Side-chain changes in a minibinder against Haloferax ferredoxin

The binder covers a patch of Haloferax ferredoxin made of loops and short stretches of helix and strand, where hydrophobic side chains lie among acidic residues and arginines. It is a helical minibinder of 94 residues. Every structure and every effect on binding described here is a computed prediction, not a measurement.

Target sequence: MFEIAIDRDACDGIFACLARDGRFVEDDDGLATIDPDAAGVVSVERTDERVIALLEGDAEADDDATLAARACPPGAISVREVDA

Starting binder sequence: SLYEKRRVLRYFDRMVAIARAGTPESARQVIEVMREMRDFLARVRPGLGERQERATRSMAELFRTGEFDLRDPEDAEAVVEILRQSAEVMVRML

Here is the predicted structure of the unmutated complex.
């Protein structure tokens, strides 16, 4: 299981992440979030400051999430393993 | 307003055409148009002008680092997708 985190204060709103990973979508504030219905998404929690999404699988095997994080110049997107 | 939405859509149409042309000058030209749109937005909607300034810096960084290279057709189409998504957001916020 792994986590995608989006820092809503850092998000620049250009949506380069959506170009690399189709699980990223626009929210009502014009910022990036994760589609809770996308394949492999276990949960999505949003606060004013952050989006935290939990996904099935391994972060290292998920090329799209890695590319989305790299495509975000302000570094608003992080991907980390969540181990039991 | 409808007038503001039309002005912004013309900026995005210009950027899409430049990105698809994929010339050595395309990256610089896209950034120039983004700056023009920022200046327009700063006059009519200051908050959107600030948002466009951040977007302009981020796009310039993506071009500078080679994360997106407009001379590569796959990257040009990815940038077109980014621009079209951004246009929908901007029009909705105007």
């Amino acid at each position: 299981m792994f986590e995608i985190a989006i820092d809503r204060d850092a998000c620049d709103g250009i949506f380069a992440c959506l170009a690399r990973d189709g699980r990223f979508v626009e929210d009502d504030d014009g910022l990036a979030t994760i589609d809770p219905d996308a394949a492999g998404v276990v949960s999505v929690e949003r606060t004013d400051e952050r989006v935290i999404a939990l996904l099935e699988g391994d972060a290292e095997a998920d090329d799209d999430a890695t590319l989305a994080a790299r495509a975000c110049p302000p570094g608003a997107i992080s991907v980390r393993e969540v181990d039991a | 307003s409808l007038y503001e939405k039309r002005r912004v859509l013309r900026y995005f149409d210009r950027m899409v055409a430049i990105a698809r042309a994929g010339t050595p000058e395309s990256a610089r030209q896209v950034i120039e148009v983004m700056r023009e749109m920022r200046d327009f937005l700063a006059r009519v909607r200051p908050g959107l002008g600030e948002r466009q300034e951040r977007a302009t810096r981020s796009m310039a960084e993506l071009f500078r680092t080679g994360e997106f290279d407009l001379r590569d057709p796959e990257d040009a189409e990815a940038v077109v997708e980014i621009l079209r998504q951004s246009a929908e957001v901007m029009v909705r916020m105007l």

Each mutant is made from the running best and compared with it. At first that is the starting design, which the model cannot place reliably on the target.

1. What does Glu67His do in a loop of the binder? It is predicted to be deleterious and is dropped. A negative charge gives way to a mostly uncharged ring, but neither version settles into a dependable pose, so contacts cannot explain the result.

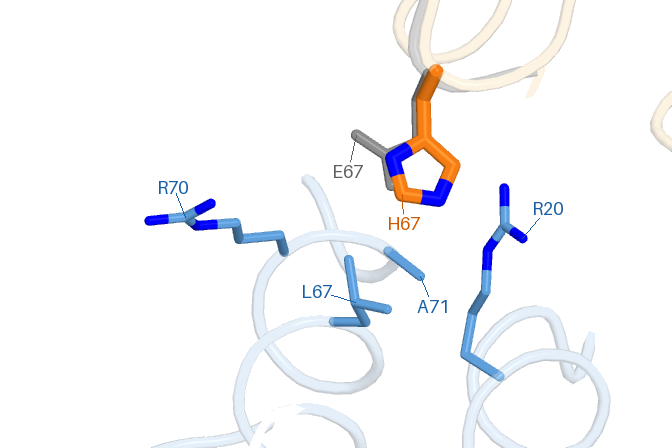
Glu67His, with the old side chain in gray, the new one in orange, and target residues Arg20, Leu67, Arg70 and Ala71 in blue. Dashes in these pictures mark polar contacts in a single prediction; a bond that most other predictions lack is treated as absent in the text.

2. How does Phe68His fare, one step along the same loop? This mutation is also predicted to be deleterious, and Phe68 stays. Histidine keeps a ring but is smaller and more polar. Lost hydrophobic surface could be the cause, although the binder's placement is uncertain with either residue.

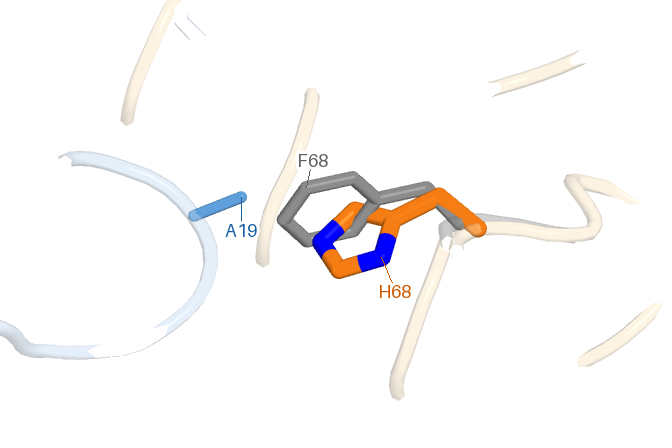
Phe68His near target Ala19, with the old binder laid onto the new pose.

3. What follows from Arg51Leu in the binder's third helix? The prediction is deleterious, so the arginine remains. A long, charged hydrogen-bond donor becomes a shorter hydrocarbon, but with no trustworthy pose before or after, the reason is unresolved.

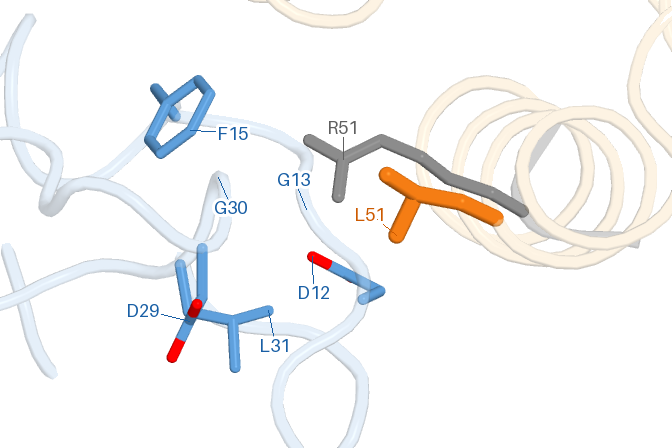
Arg51Leu with target Asp12, Gly13, Phe15, Asp29, Gly30 and Leu31.

4. What is the effect of Ile82Phe in the binder's fourth helix? It is predicted to be deleterious and is not kept. The position stays hydrophobic while gaining a bulky, rigid ring, and the binder still finds no definite seat on the target.

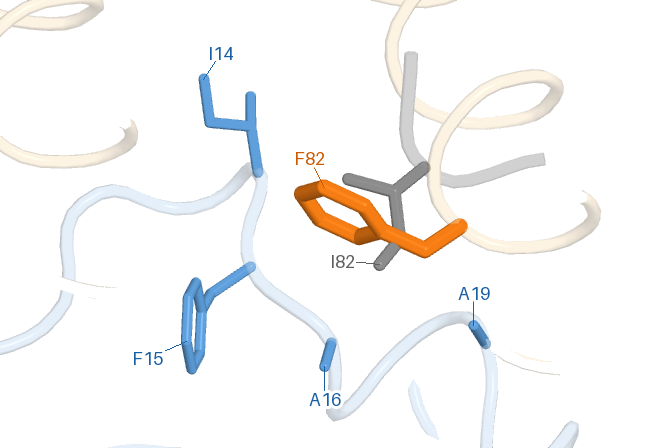
Ile82Phe with target Ile14, Phe15, Ala16 and Ala19.

5. Does Glu81Asn, at the neighboring position, make a difference? It is predicted to be neutral, leaving the starting design as the running best. The asparagine is shorter and uncharged but still polar, and it makes no consistent contact with the target.

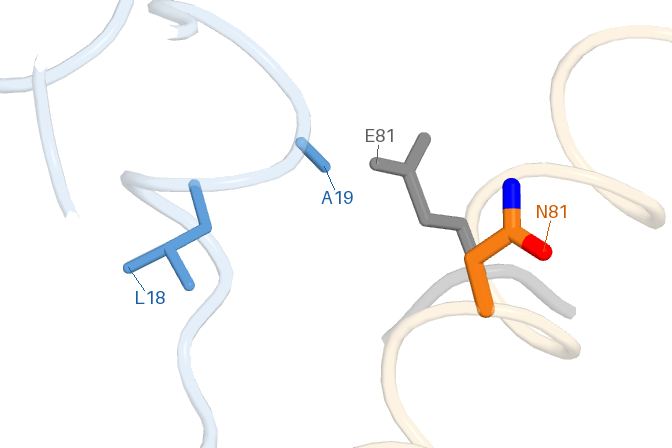
Glu81Asn with target Leu18 and Ala19.

6. What happens with Ile82Met in the fourth helix? This mutation is predicted to be strongly beneficial, and the mutant becomes the running best. The binder now has a defined pose, with Met82 resting against target Ile14, Ala16 and Ala19. Isoleucine and phenylalanine are hydrophobic too, so shape is the likely distinction: an unbranched, flexible chain may fit this nonpolar surface where a branched chain or a stiff ring does not.

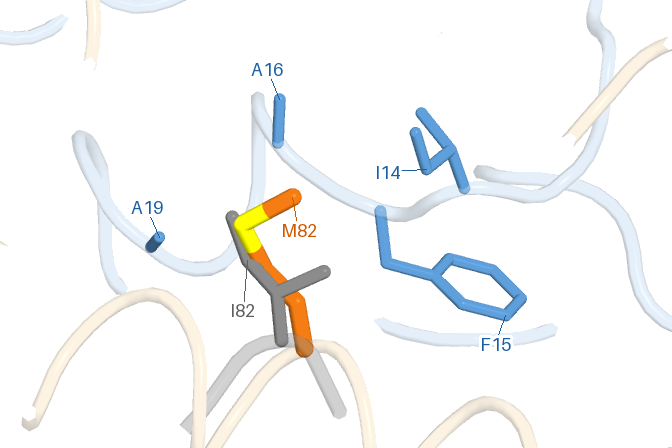
Ile82Met with target Ile14, Phe15, Ala16 and Ala19.

7. How does the third helix take Leu62Phe? The mutation is predicted to be strongly deleterious, and Leu62 is retained. The leucine lies against target Pro73, whereas with phenylalanine the whole binder loses its reliable placement. The larger ring probably cannot be accommodated in the space that leucine fills.

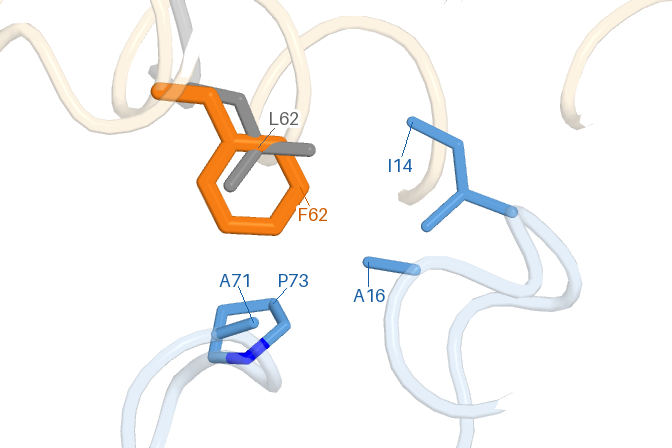
Leu62Phe with target Ile14, Ala16, Ala71 and Pro73.

8. What comes of Ser86Gln in the fourth helix? It is predicted to be strongly beneficial and joins Met82 in the running best. Serine only grazes target Gly13, Ile14 and Phe15. Glutamine hydrogen-bonds to the backbone of Ile14 and nestles against both Ile14 and Phe15, suggesting that its extra length brings a polar group within reach of this loop. Elsewhere, binder Arg54 gains packing and a salt bridge with target Asp12, and binder Leu62 now meets target Ile14.

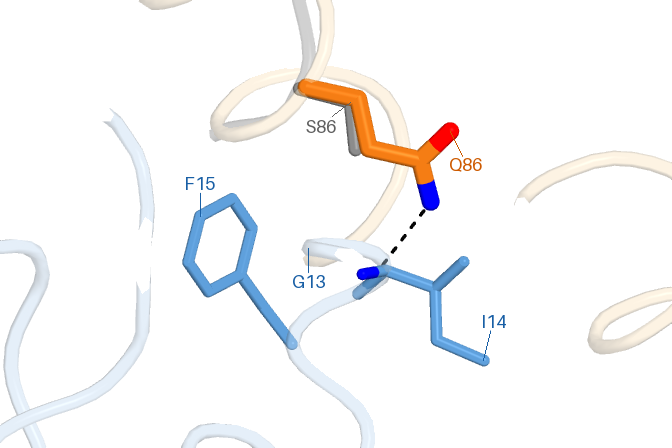
Ser86Gln with target Gly13, Ile14 and Phe15.

9. What does Ala55Ile change in the third helix? Its predicted effect is deleterious, so alanine stays. Ala55 only brushes target Asp12 and Ile14. Isoleucine does press against Ile14, but binder Met59 loses its own contact with that residue, and binder Gln86 comes away from target Phe15. The added bulk seems to displace existing packing.

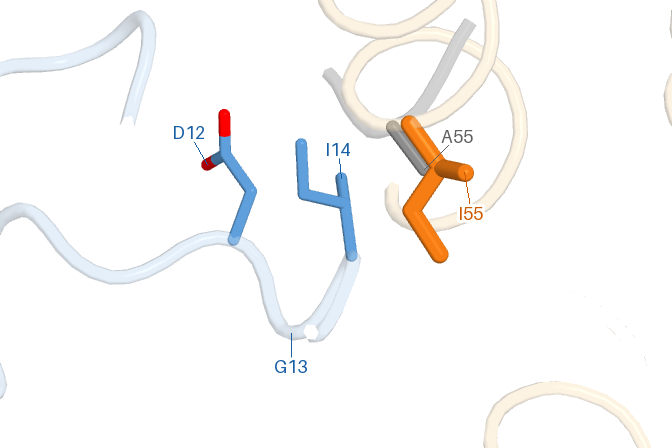
Ala55Ile with target Asp12, Gly13 and Ile14.

10. What does reversing a charge with Glu88Lys do in the fourth helix? It is predicted to be neutral and is not carried forward. Glu88 sits near the similarly negative target Glu26, but the lysine makes only glancing contact there and forms no salt bridge. Binder Glu67 gains a salt bridge with target Arg70 and binder Glu81 meets target Leu18, while Gln86 loses its packing against target Phe15. Together these shifts bring no clear advantage.

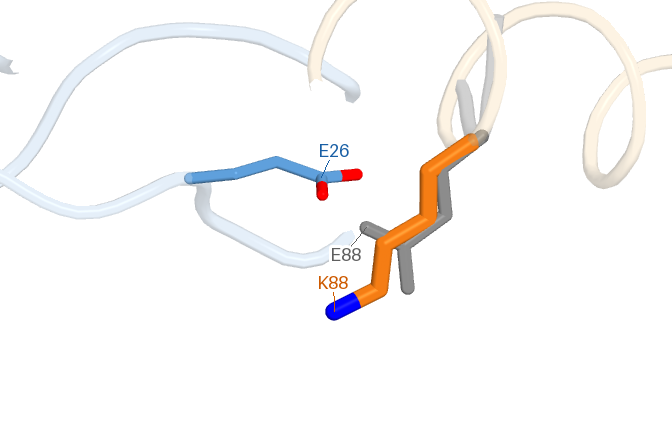
Glu88Lys with target Glu26.

11. And what about removing that charge with Glu88Leu? The prediction is again neutral, and Glu88 remains. Leucine has no lasting contact with the target, and binder Gln86 again parts from target Phe15. Since neither reversal nor removal helps, any repulsion from target Glu26 appears to cost little.

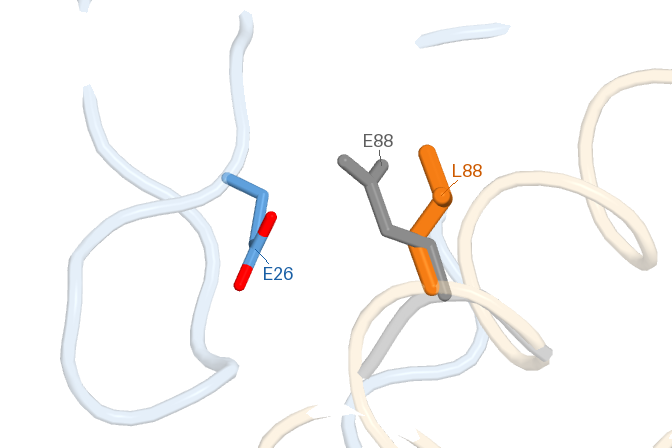
Glu88Leu with target Glu26.

12. How does Glu61Pro play out in the third helix? It is predicted to be deleterious and is set aside. Glu61 leans on target Pro73, a contact the new proline does not maintain. Binder Leu62 also separates from target Ile14, and binder Gln86 from target Phe15. Proline lacks the backbone amide hydrogen that a helix uses, so local distortion may add to the lost packing.

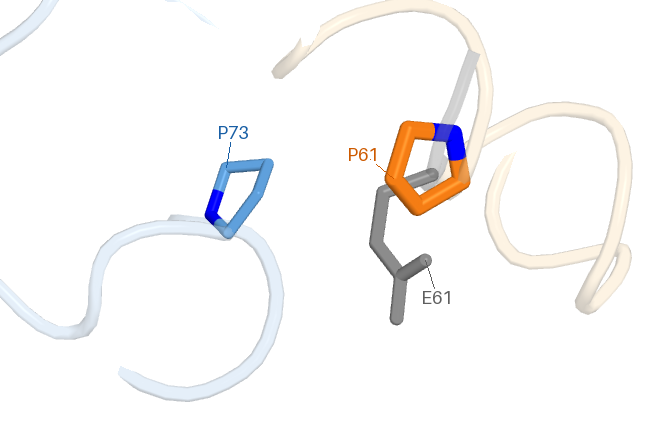
Glu61Pro with target Pro73.

13. What results from Glu81Phe in the fourth helix? The mutation is predicted to be beneficial and enters the running best. Glutamate has no stable partner on the target, whereas phenylalanine lies against target Leu18 and Ala19. Covering these nonpolar residues apparently outweighs the loss of a hydrogen bond between binder Gln85 and target Glu26. This fits the neutral result for polar asparagine, though that comes from an earlier background.

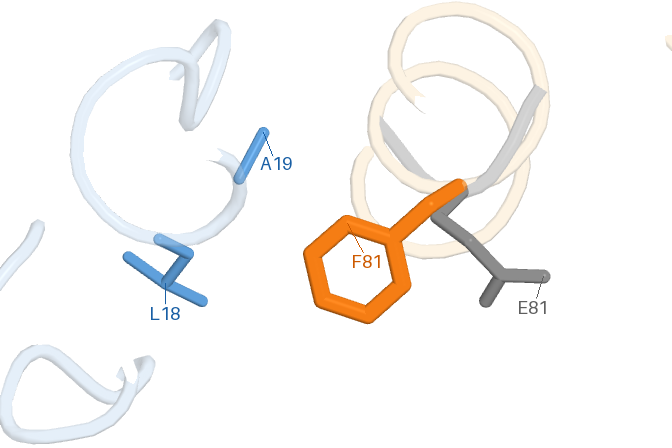
Glu81Phe with target Leu18 and Ala19.

14. Where does Phe81Met leave the design? It is predicted to be neutral, so Phe81 is kept. Methionine covers the same target residues, Leu18 and Ala19, which suggests that hydrophobic reach matters here more than aromaticity. Binder Gln85 also comes to rest on target Glu26, and binder Glu88 is no longer close to that residue.

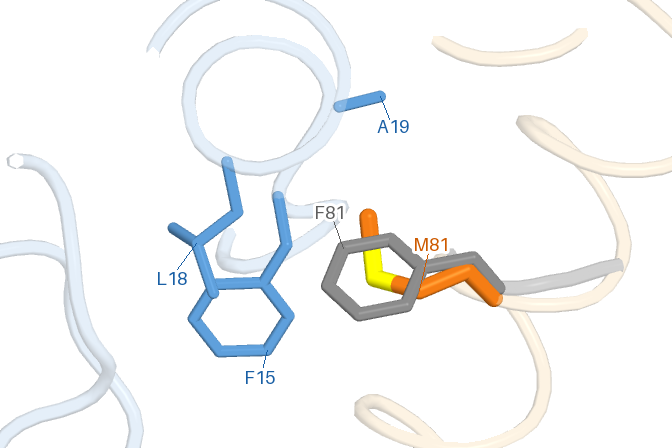
Phe81Met with target Phe15, Leu18 and Ala19.

15. What does Arg92His do near the end of the fourth helix? The predicted effect is neutral, and the running best is unchanged. Arginine forms a salt bridge with target Glu26 and a hydrogen bond to the backbone of target Asp28, while histidine merely skims Asp28. The contacts alone would suggest a penalty; perhaps these polar interactions gain little over contact with water.

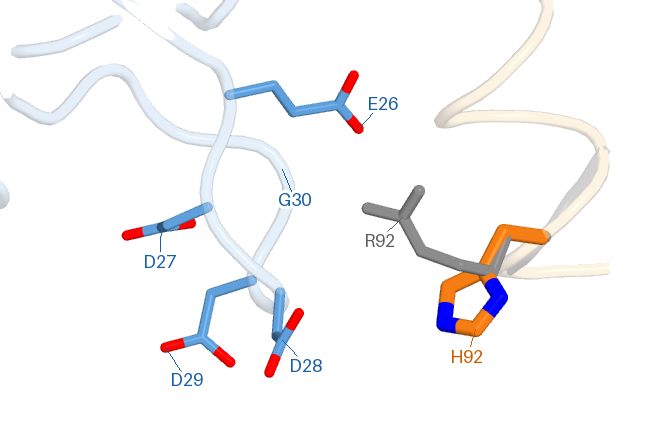
Arg92His with target Glu26, Asp27, Asp28, Asp29 and Gly30.

16. Does shortening a fourth-helix side chain with Gln85Ala matter? This mutation is predicted to be neutral and is not adopted. Both residues sit against target Phe15, so the part of the side chain nearest the backbone may be enough for that contact.

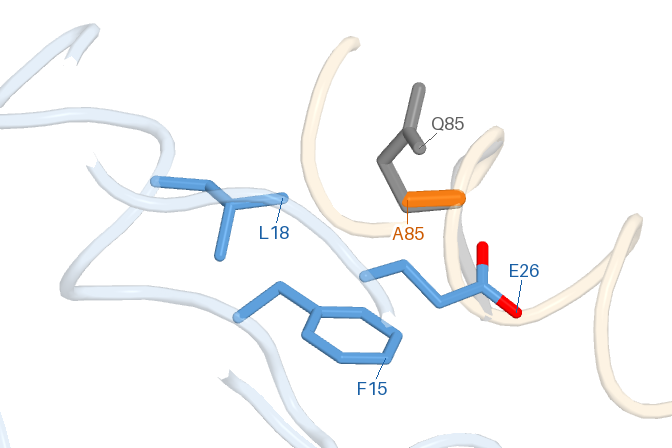
Gln85Ala with target Phe15, Leu18 and Glu26.

17. What is the outcome of Ala78Gly, earlier in the same helix? It is predicted to be neutral, and Ala78 stays. Alanine lightly touches target Ala19 and Arg20, and glycine keeps only a faint contact with Ala19. Binder Leu62 loses its packing against target Ile14, as does binder Phe68 against target Ala16, without an evident cost.

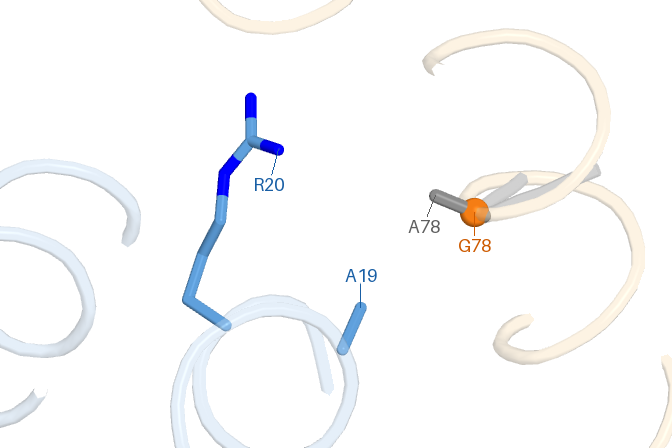
Ala78Gly with target Ala19 and Arg20.

The best design overall is mutant 13, which carries Glu81Phe/Ile82Met/Ser86Gln. Together these mutations are predicted to be strongly beneficial relative to the start, and the interface is modelled with confidence.

Final binder sequence: SLYEKRRVLRYFDRMVAIARAGTPESARQVIEVMREMRDFLARVRPGLGERQERATRSMAELFRTGEFDLRDPEDAEAVVFMLRQQAEVMVRML

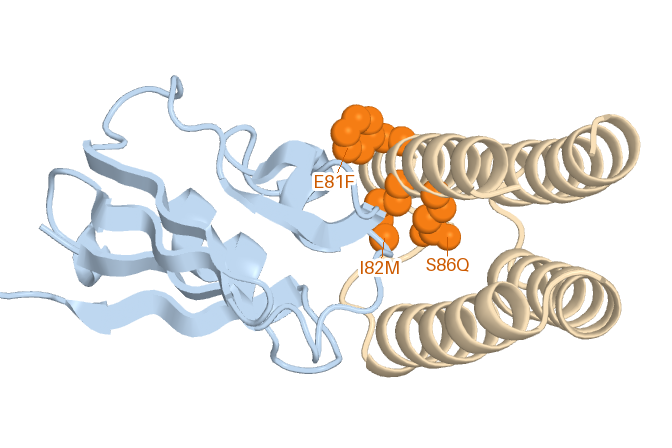
The final complex, with the target in pale blue, the binder in pale orange, and the side chains of Glu81Phe/Ile82Met/Ser86Gln as orange spheres.

What does this target want from a binder? The predictions favor close, mostly hydrophobic coverage of the target from Ile14 to Ala19. On the binder's fourth helix, that means a flexible methionine at 82, a glutamine at 86 that reaches the backbone of target Ile14, and a sizeable nonpolar residue at 81, either phenylalanine or methionine. On the third helix they favor leucine at 62 and glutamate at 61 against target Pro73, with a small residue at 55 that lets Met59 reach target Ile14.

Around this center, the final model has binder Arg54 and Ser58 engaging target Asp12, binder Asp75 pairing with target Arg20, and binder Val89 resting on target Phe15, though no mutant tests these. Binder Arg51 bonds to the backbone of target Gly30, binder Glu67 pairs with target Arg70, and binder Phe68 covers target Ala16, Ala19 and Arg20, which may be why their replacements fare poorly. Binder positions 78, 85, 88 and 92 tolerate the changes tried. The predictions disfavor phenylalanine at 62 or 82, isoleucine at 55 or 82, proline at 61, leucine at 51, and histidine at 67 or 68.